Mutating a nanobody against an Acinetobacter DUF4054 protein

The target, a DUF4054 domain-containing protein from Acinetobacter: MNQESIMKVYEVGAFEKYEEGFHAFYRTLDKAKALRLCEKVQEHMLKIPKIDLSASDEEYKAHMEVCALTDKEFKNSTGVDLSLSDYANGFYEIQVHGFDLD

The starting nanobody: QVQLAESGGGLVQPGGSLRLSCSASGGIFRLYAMGWYRQAPGKQRELVASIEPYGGGTTNYADSVKGRFTISRDNVEKRVYLEMNNLKPEDTAVYYCNAASNSGRYWGQGTQVTVSS

The two are predicted to dock like this:
Amino acid sequence: MNQESIMKVYEVGAFEKYEEGFHAFYRTLDKAKALRLCEKVQEHMLKIPKIDLSASDEEYKAHMEVCALTDKEFKNSTGVDLSLSDYANGFYEIQVHGFDLD
Amino acid sequence: QVQLAESGGGLVQPGGSLRLSCSASGGIFRLYAMGWYRQAPGKQRELVASIEPYGGGTTNYADSVKGRFTISRDNVEKRVYLEMNNLKPEDTAVYYCNAASNSGRYWGQGTQVTVSS
Repeated sequence: MNQESIMKVYEVGAFEKYEEGFHAFYRTLDKAKALRLCEKVQEHMLKIPKIDLSASDEEYKAHMEVCALTDKEFKNSTGVDLSLSDYANGFYEIQVHGFDLD
Repeated sequence: QVQLAESGGGLVQPGGSLRLSCSASGGIFRLYAMGWYRQAPGKQRELVASIEPYGGGTTNYADSVKGRFTISRDNVEKRVYLEMNNLKPEDTAVYYCNAASNSGRYWGQGTQVTVSS
């Protein structure tokens, strides 16, 4: 078999071990690009503060605006349309998975 | 989208007990922070108790209910509970279940708790 004909695809996605498992949100043939995107997702997730259930309705609205702005800034800087704030809850790990296409 | 339904409210004498229950459907329950809020007529809604999502299950309580109320969650049955003991007239309110994430908060319709002699 010709090993050189096997194309590898790299997926960037979010993983949690309970129900959803791995959900890919980006695919590329470029491993370095996948790894760089993974780092960018992680960097932007750190900008999202922890939700405070004791916050007033106005404070919670401001929190959601920070989340939406962070998602928008991520999309503008990377070209990837991701609601990354949905994953910034302490339970998702951003991972790169590679697999073969035949 | 999460949908929440409360039950267990009612009329009780001072010193009595009630157990509120909230069932959740939709979404991934164990990933949400869950809380109980209450609102008495003419007052602002206030957080009574909260429980963090999976991982620690850390609980927090308003000072006015510490030692009397206990929040818990059942991630298998997708329920959150509020055990209320030694109830006082000032605990009279509509109690709301809440599920919260970075993208939004979801509220139940509320259940009335009335503490009256």

The site combined a loop around target Leu53, a helix carrying Asp57 and Tyr60, a stretch from Ser85 to Tyr92, and an acidic loop bearing Glu19 and Glu20. The binder's CDR3 lay against the helix, its framework helped enclose Leu53, and CDR1 faced the acidic loop. Numbering is sequential along each chain and follows no antibody scheme.

All structures and binding outcomes here were predicted by computer, not measured. Each mutant was built on the best design so far, the incumbent.

1. Glu52Asp/Tyr54His/Ser103Arg changed a glutamate with no steady contact, a tyrosine against target Tyr18, and a serine grazing target Met64 and Asp86. Predicted recognition of the target improved, and this became the incumbent. Binder Asp52 and His54 both reached target Phe91, while Arg103 formed a salt bridge with target Asp86. Charge pairing and added packing may both have helped.

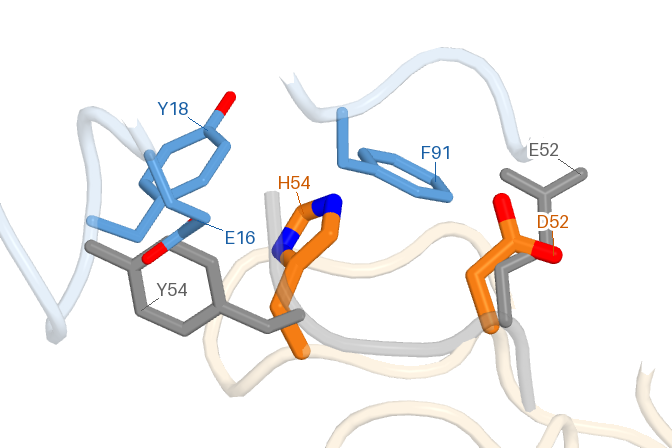
Tyr54His and Glu52Asp near target Glu16, Tyr18 and Phe91, with old side chains gray, new ones orange and target residues blue. Each close-up shows one of several predicted models, with close polar atoms joined by dashes; a bond that most other predictions lack is treated as absent in the text.

2. His54Arg/Gly55Pro/Arg103Ser replaced the histidine on target Tyr18 and Phe91, a glycine brushing target Glu19, and the arginine paired with target Asp86. This binder underperformed the incumbent in the prediction. Arg54 kept only Phe91, Pro55 met Tyr18 and Glu19, and Ser103 hydrogen-bonded to Asp86. Losing the salt bridge was one plausible cost.

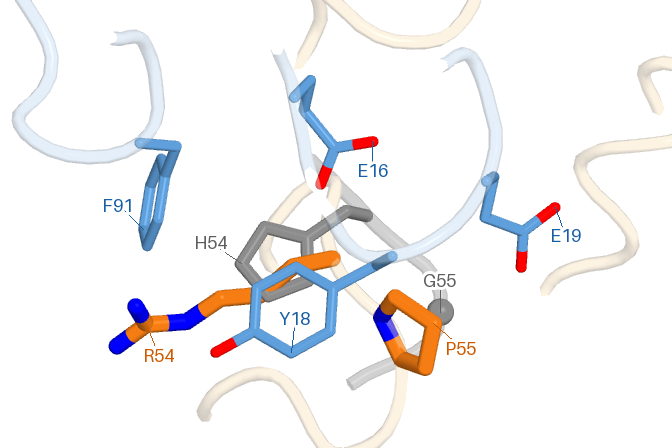
His54Arg and Gly55Pro beside target Glu16, Tyr18, Glu19 and Phe91.

3. Ala100Leu enlarged a CDR3 residue that touched only target Tyr60. It seemed to leave predicted affinity higher, and was carried forward. The leucine kept Tyr60 and added target Ile51, Asp52 and Leu53, probably filling a largely hydrophobic space that alanine was too short to occupy.

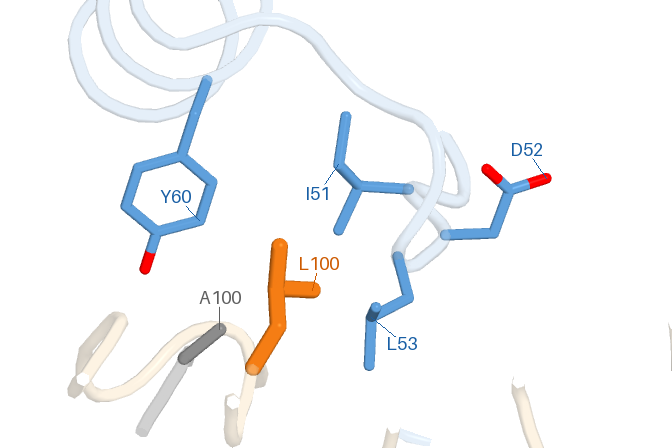
Ala100Leu among target Ile51, Asp52, Leu53 and Tyr60.

4. Leu100Val/Ser101Leu/Arg103Tyr altered that leucine, a serine whose backbone bonded to target Tyr60, and an arginine then hydrogen-bonded to target Asp86 and Tyr92. The computed call was far worse. No reliable pose emerged, so the contacts could not show which mutation did the damage.

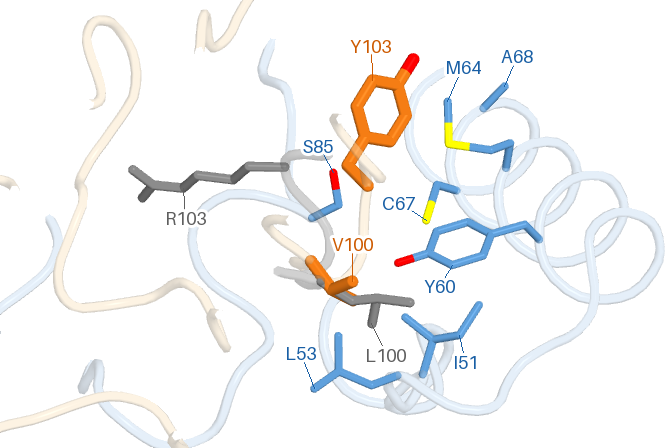
Arg103Tyr and Leu100Val with target Ile51, Leu53, Tyr60, Met64, Cys67 and Ser85.

5. Leu31Lys put a charge where a CDR1 leucine had rested on target Phe91 and Tyr92. The mutant was expected to bind more avidly, and became the incumbent. The lysine only skimmed target Glu20, Asn89 and Tyr92, while binder Arg30 gained a salt bridge to Glu20. Extra positive charge may have suited this acidic region, though the lysine's own contacts explained little.

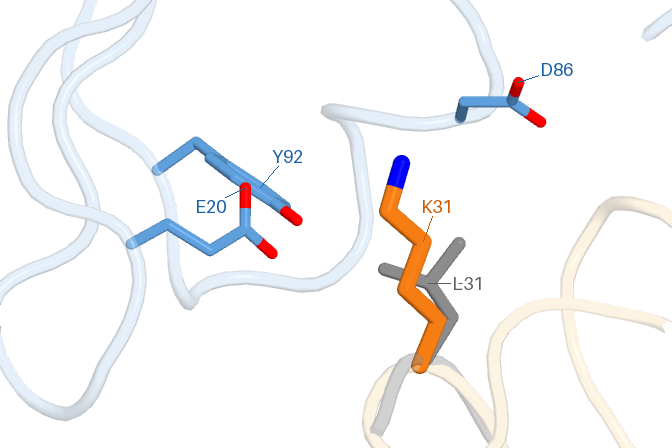
Leu31Lys near target Glu20, Asp86 and Tyr92.

6. Ile28Asp/Gly57Tyr/Ser101Tyr changed two residues then without steady contacts, plus the serine bonded through its backbone to target Tyr60. Modelled recognition was poorer than the incumbent's. Tyr101 merely kept that bond, and Tyr57 grazed target Glu19. Asp28 sat near the like charge of target Glu20, and binder Arg30 lost both its salt bridges, which suggested an electrostatic cost.

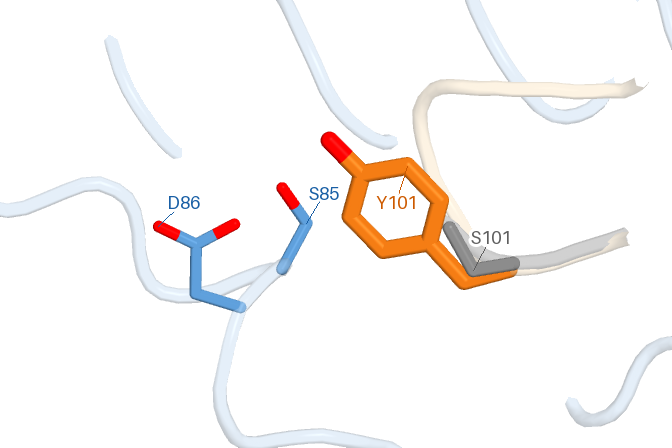
Ser101Tyr beside target Ser85 and Asp86.

7. Lys31Gly/Ser50Tyr/His54Tyr replaced the lightly engaged lysine, a serine against target Leu53, and a histidine then touching target Glu16, Asn89, Phe91 and Tyr92. The binder was predicted to fall far below the incumbent. Gly31 held no contact, although Tyr54 hydrogen-bonded to target Glu20 and Tyr92. Tyr50 still met Leu53, but binder Leu47 lost target Leu53 and Ser54, so the bulkier ring may have crowded that loop.

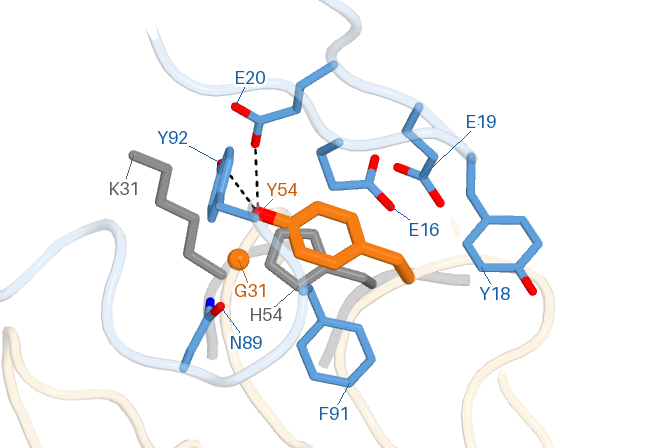
His54Tyr and Lys31Gly with target Glu16, Glu19, Glu20, Phe91 and Tyr92.

8. Gly35Ser added a small side chain where the binder just brushed target Leu53. Predicted affinity came out much lower. The serine itself hardly touched Leu53, but binder Ala33 and Asn98 both lost their packing on it. The hollow receiving that leucine apparently had no room to spare.

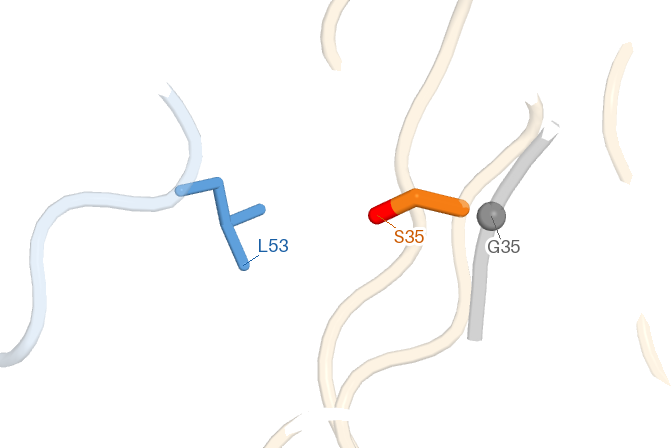
Gly35Ser next to target Leu53.

9. Thr58Asn/Asn98Lys/Ser101Tyr changed a threonine without steady contacts, an asparagine against target Leu53, and the serine bonded to target Tyr60. The computed call was better, and all three mutations were carried forward. The pose shifted. Lys98 hydrogen-bonded to the backbone of Leu53, while Tyr101 bonded to the backbone of target Asp86, Tyr87 and Ala88 and packed against Asp86, Ala88 and Gly90. Asn58 stayed out of contact, and binder Lys78 gained a salt bridge to target Glu19. Tyr101 had made none of these new bonds in mutant 6, so its role probably depended on its neighbours and the pose.

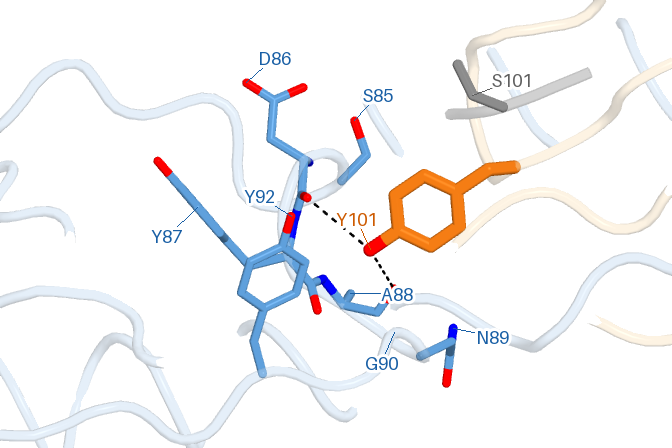
Ser101Tyr along the target stretch from Ser85 to Gly90, with Tyr92.

10. Ile28Arg/His54Met/Lys98Gly replaced an isoleucine now resting on target Glu20, the histidine on target Tyr18 and Phe91, and the lysine bonded to target Leu53. The mutant was expected to bind far less avidly than the incumbent. Met54 preserved both aromatic contacts, but Arg28 only grazed Glu20 and Tyr92, and Gly98 scarcely reached Leu53. The lost backbone bond was a likely contributor.

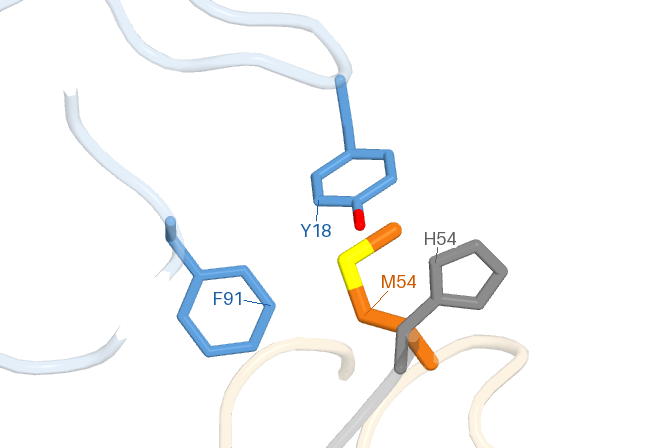
His54Met against target Tyr18 and Phe91.

11. Ile28Asp/His54Tyr/Gly55Pro changed the same isoleucine and histidine, along with a glycine that had no steady contact. Predicted recognition was much poorer. Tyr54 and Pro55 both lay on target Tyr18, but position 54 lost target Phe91. Asp28 approached target Glu16, so repulsion may have added to the cost.

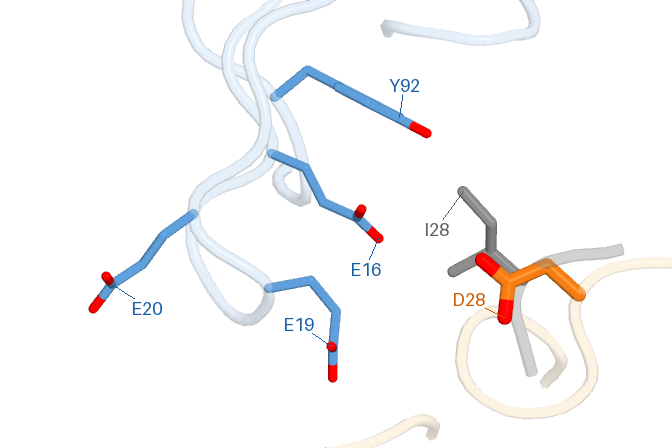
Ile28Asp near target Glu16, Glu19, Glu20 and Tyr92.

12. Ile28Asp alone swapped the isoleucine on target Glu20 for an acid. This binder badly underperformed the incumbent in the prediction. The aspartate lay close to Glu20, and binder Lys78 lost its salt bridge to target Glu19. With the mutation isolated, repulsion from the acidic loop was the natural reading.

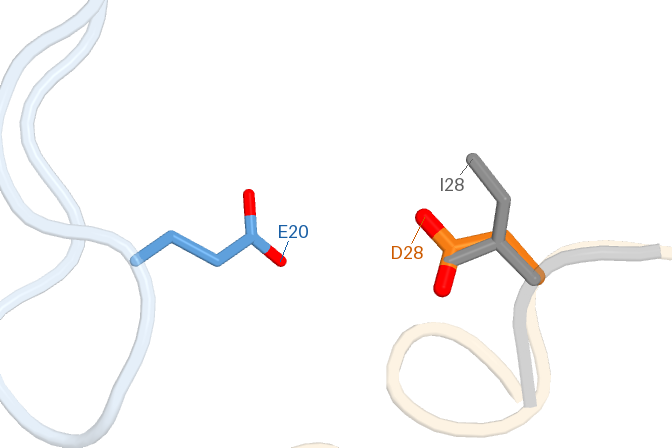
Ile28Asp beside target Glu20.

13. Ile28Asp/His54Tyr/Gly57Tyr again replaced the residues on target Glu20 and on target Tyr18 and Phe91, together with an unengaged glycine. It appeared to leave predicted affinity far lower. Tyr54 kept both aromatic partners and added target Glu16, while Tyr57 found no lasting partner. Neither seemed to offset Asp28, which again faced Glu20.

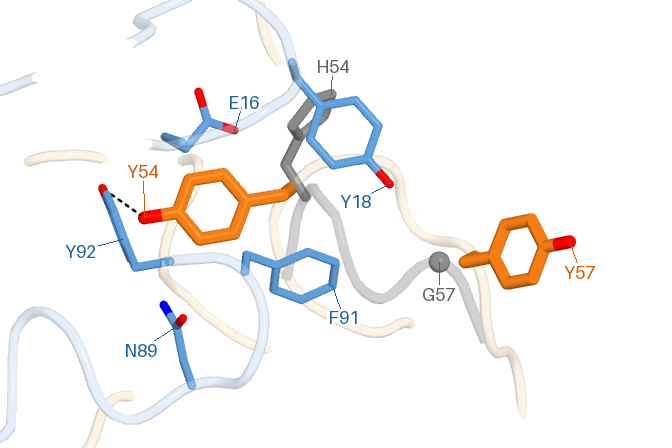
His54Tyr and Gly57Tyr with target Glu16, Tyr18, Asn89, Phe91 and Tyr92.

14. Lys98Arg kept the charge of the residue that packed on target Leu53 and bonded to its backbone. The computed call was far worse. Arginine retained the packing but lost the hydrogen bond. Its broad guanidinium group probably could not sit where lysine's compact amine had, so charge alone was not enough.

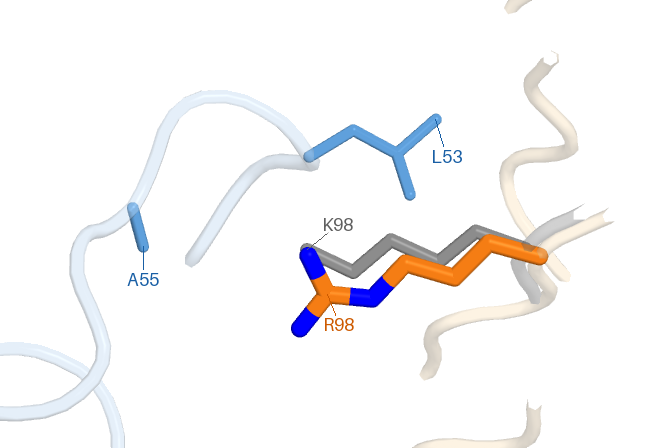
Lys98Arg near target Leu53 and Ala55.

15. Ile28Asp/Phe29Leu/His54Tyr changed the isoleucine on target Glu20, a phenylalanine skimming target Glu19, and the histidine on target Tyr18 and Phe91. The mutant was expected to bind less avidly. Asp28 neared target Glu16, Leu29 made no steady contact, and Tyr54 lost Phe91. A new salt bridge from binder Arg30 to Glu16 may have made the loss milder than with Ile28Asp alone.

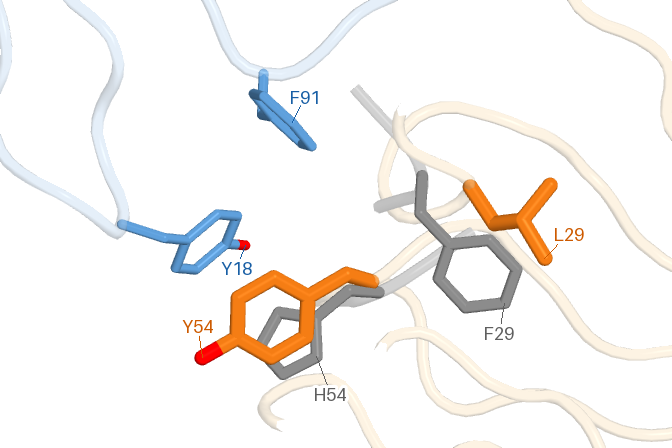
His54Tyr and Phe29Leu with target Tyr18 and Phe91.

16. Arg105Trp replaced the arginine that paired with target Asp57 and lay against target Tyr60. Modelled recognition was far poorer, and no dependable pose was found. Tryptophan could in principle have packed on a tyrosine, but it offered no charge for the aspartate, which probably mattered.

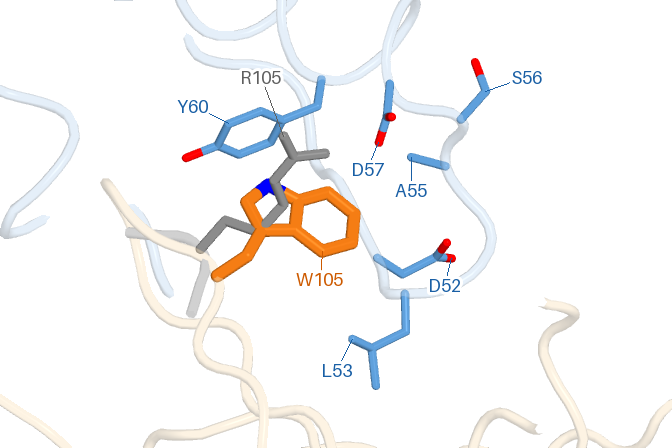
Arg105Trp near target Leu53, Ser56, Asp57 and Tyr60.

17. Tyr101Ser reverted the residue that lay along target Asp86 to Gly90. The binder was predicted to underperform the incumbent by a wide margin. Serine returned to its backbone bond with target Tyr60, and binder Arg103 lost its hold on target Tyr60 and Met64. This isolated the tyrosine's value in the incumbent, where its reach and hydroxyl probably secured the CDR3 arrangement.

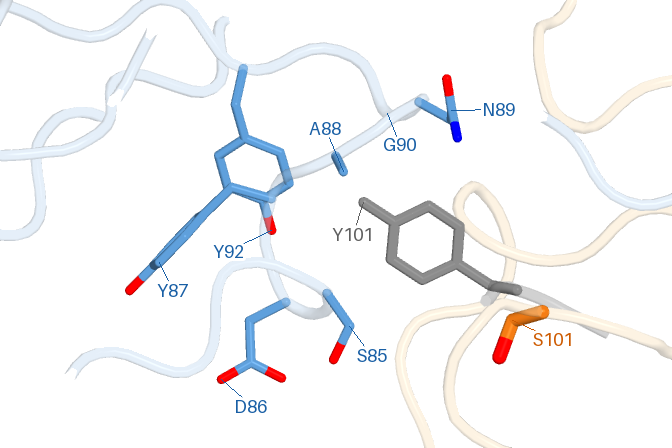
Tyr101Ser along the target stretch from Ser85 to Gly90, with Tyr92.

18. His54Tyr/Lys98Asn/Tyr101Asn replaced the histidine on target Tyr18 and Phe91, the lysine bonded to target Leu53, and the tyrosine bonded to target Asp86, Tyr87 and Ala88. It seemed to leave predicted affinity lower. Asn98 only packed on Leu53, and Asn101 made just the backbone bond to target Tyr60. Tyr54 added a hydrogen bond to target Tyr92, and binder Arg30 and Lys31 paired with target Glu20, perhaps softening the CDR3 losses.

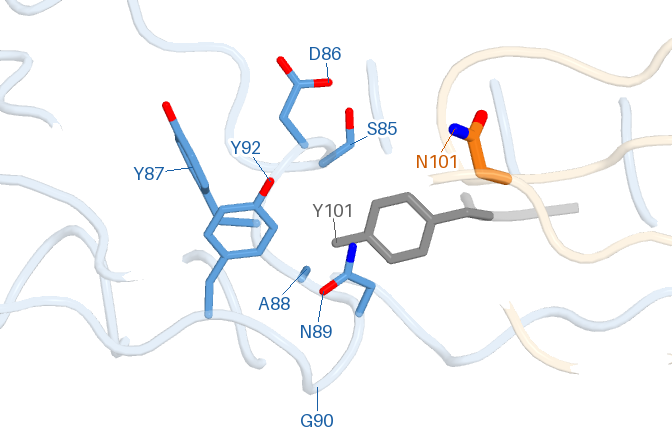
Tyr101Asn along the target stretch from Ser85 to Gly90, with Tyr92.

19. Arg105Gly removed the side chain that engaged target Asp57 and Tyr60. The computed call was far worse, with no trustworthy pose. Since a large and a minimal replacement both failed, the likely requirement was arginine's charge and reach.

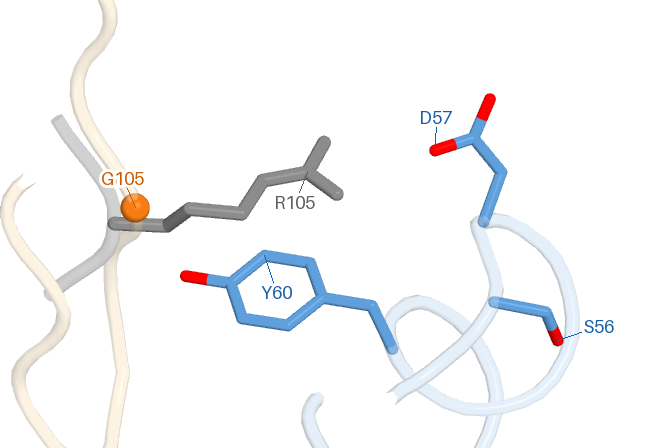
Arg105Gly near target Ser56, Asp57 and Tyr60.

The best design overall was mutant 9, carrying Leu31Lys/Glu52Asp/Tyr54His/Thr58Asn/Asn98Lys/Ala100Leu/Ser101Tyr/Ser103Arg. It was predicted to bind far better than the starting nanobody, with a confidently modelled interface.

Its sequence: QVQLAESGGGLVQPGGSLRLSCSASGGIFRKYAMGWYRQAPGKQRELVASIDPHGGGNTNYADSVKGRFTISRDNVEKRVYLEMNNLKPEDTAVYYCKALYNRGRYWGQGTQVTVSS

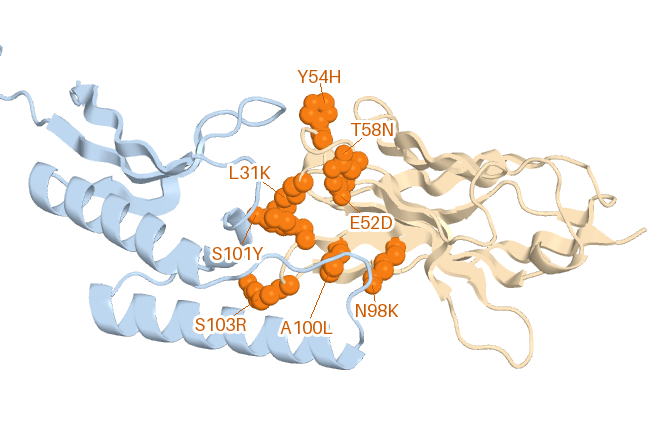
The final complex, with the target pale blue, the binder pale orange and side chains that differ from the start as orange spheres.

The predictions favored a binder that enclosed target Leu53, with glycine at 35 to leave room, lysine at 98 to bond to the backbone, and leucine at 100 to pack between target Ile51, Leu53 and Tyr60. They also favored tyrosine at 101, reaching the backbone of target Asp86 to Ala88, and arginine at 105, paired with target Asp57. Each of these choices was supported by a single mutation.

Other contacts were less directly tested. Binder Asn102 bonded to target His63, Ser85 and Ala88, Arg103 ended against target Met64, Cys67 and Ser85, and His54 covered target Tyr18 and Phe91. Near the acidic loop, the predictions favored lysine over leucine at 31 and retained Ile28, with binder Arg30 and Lys78 pairing with target Glu19.

They disfavored an acid at 28, added bulk in the hollow for target Leu53, arginine in place of Lys98, a short side chain at 101, and loss of the positive charge at 105.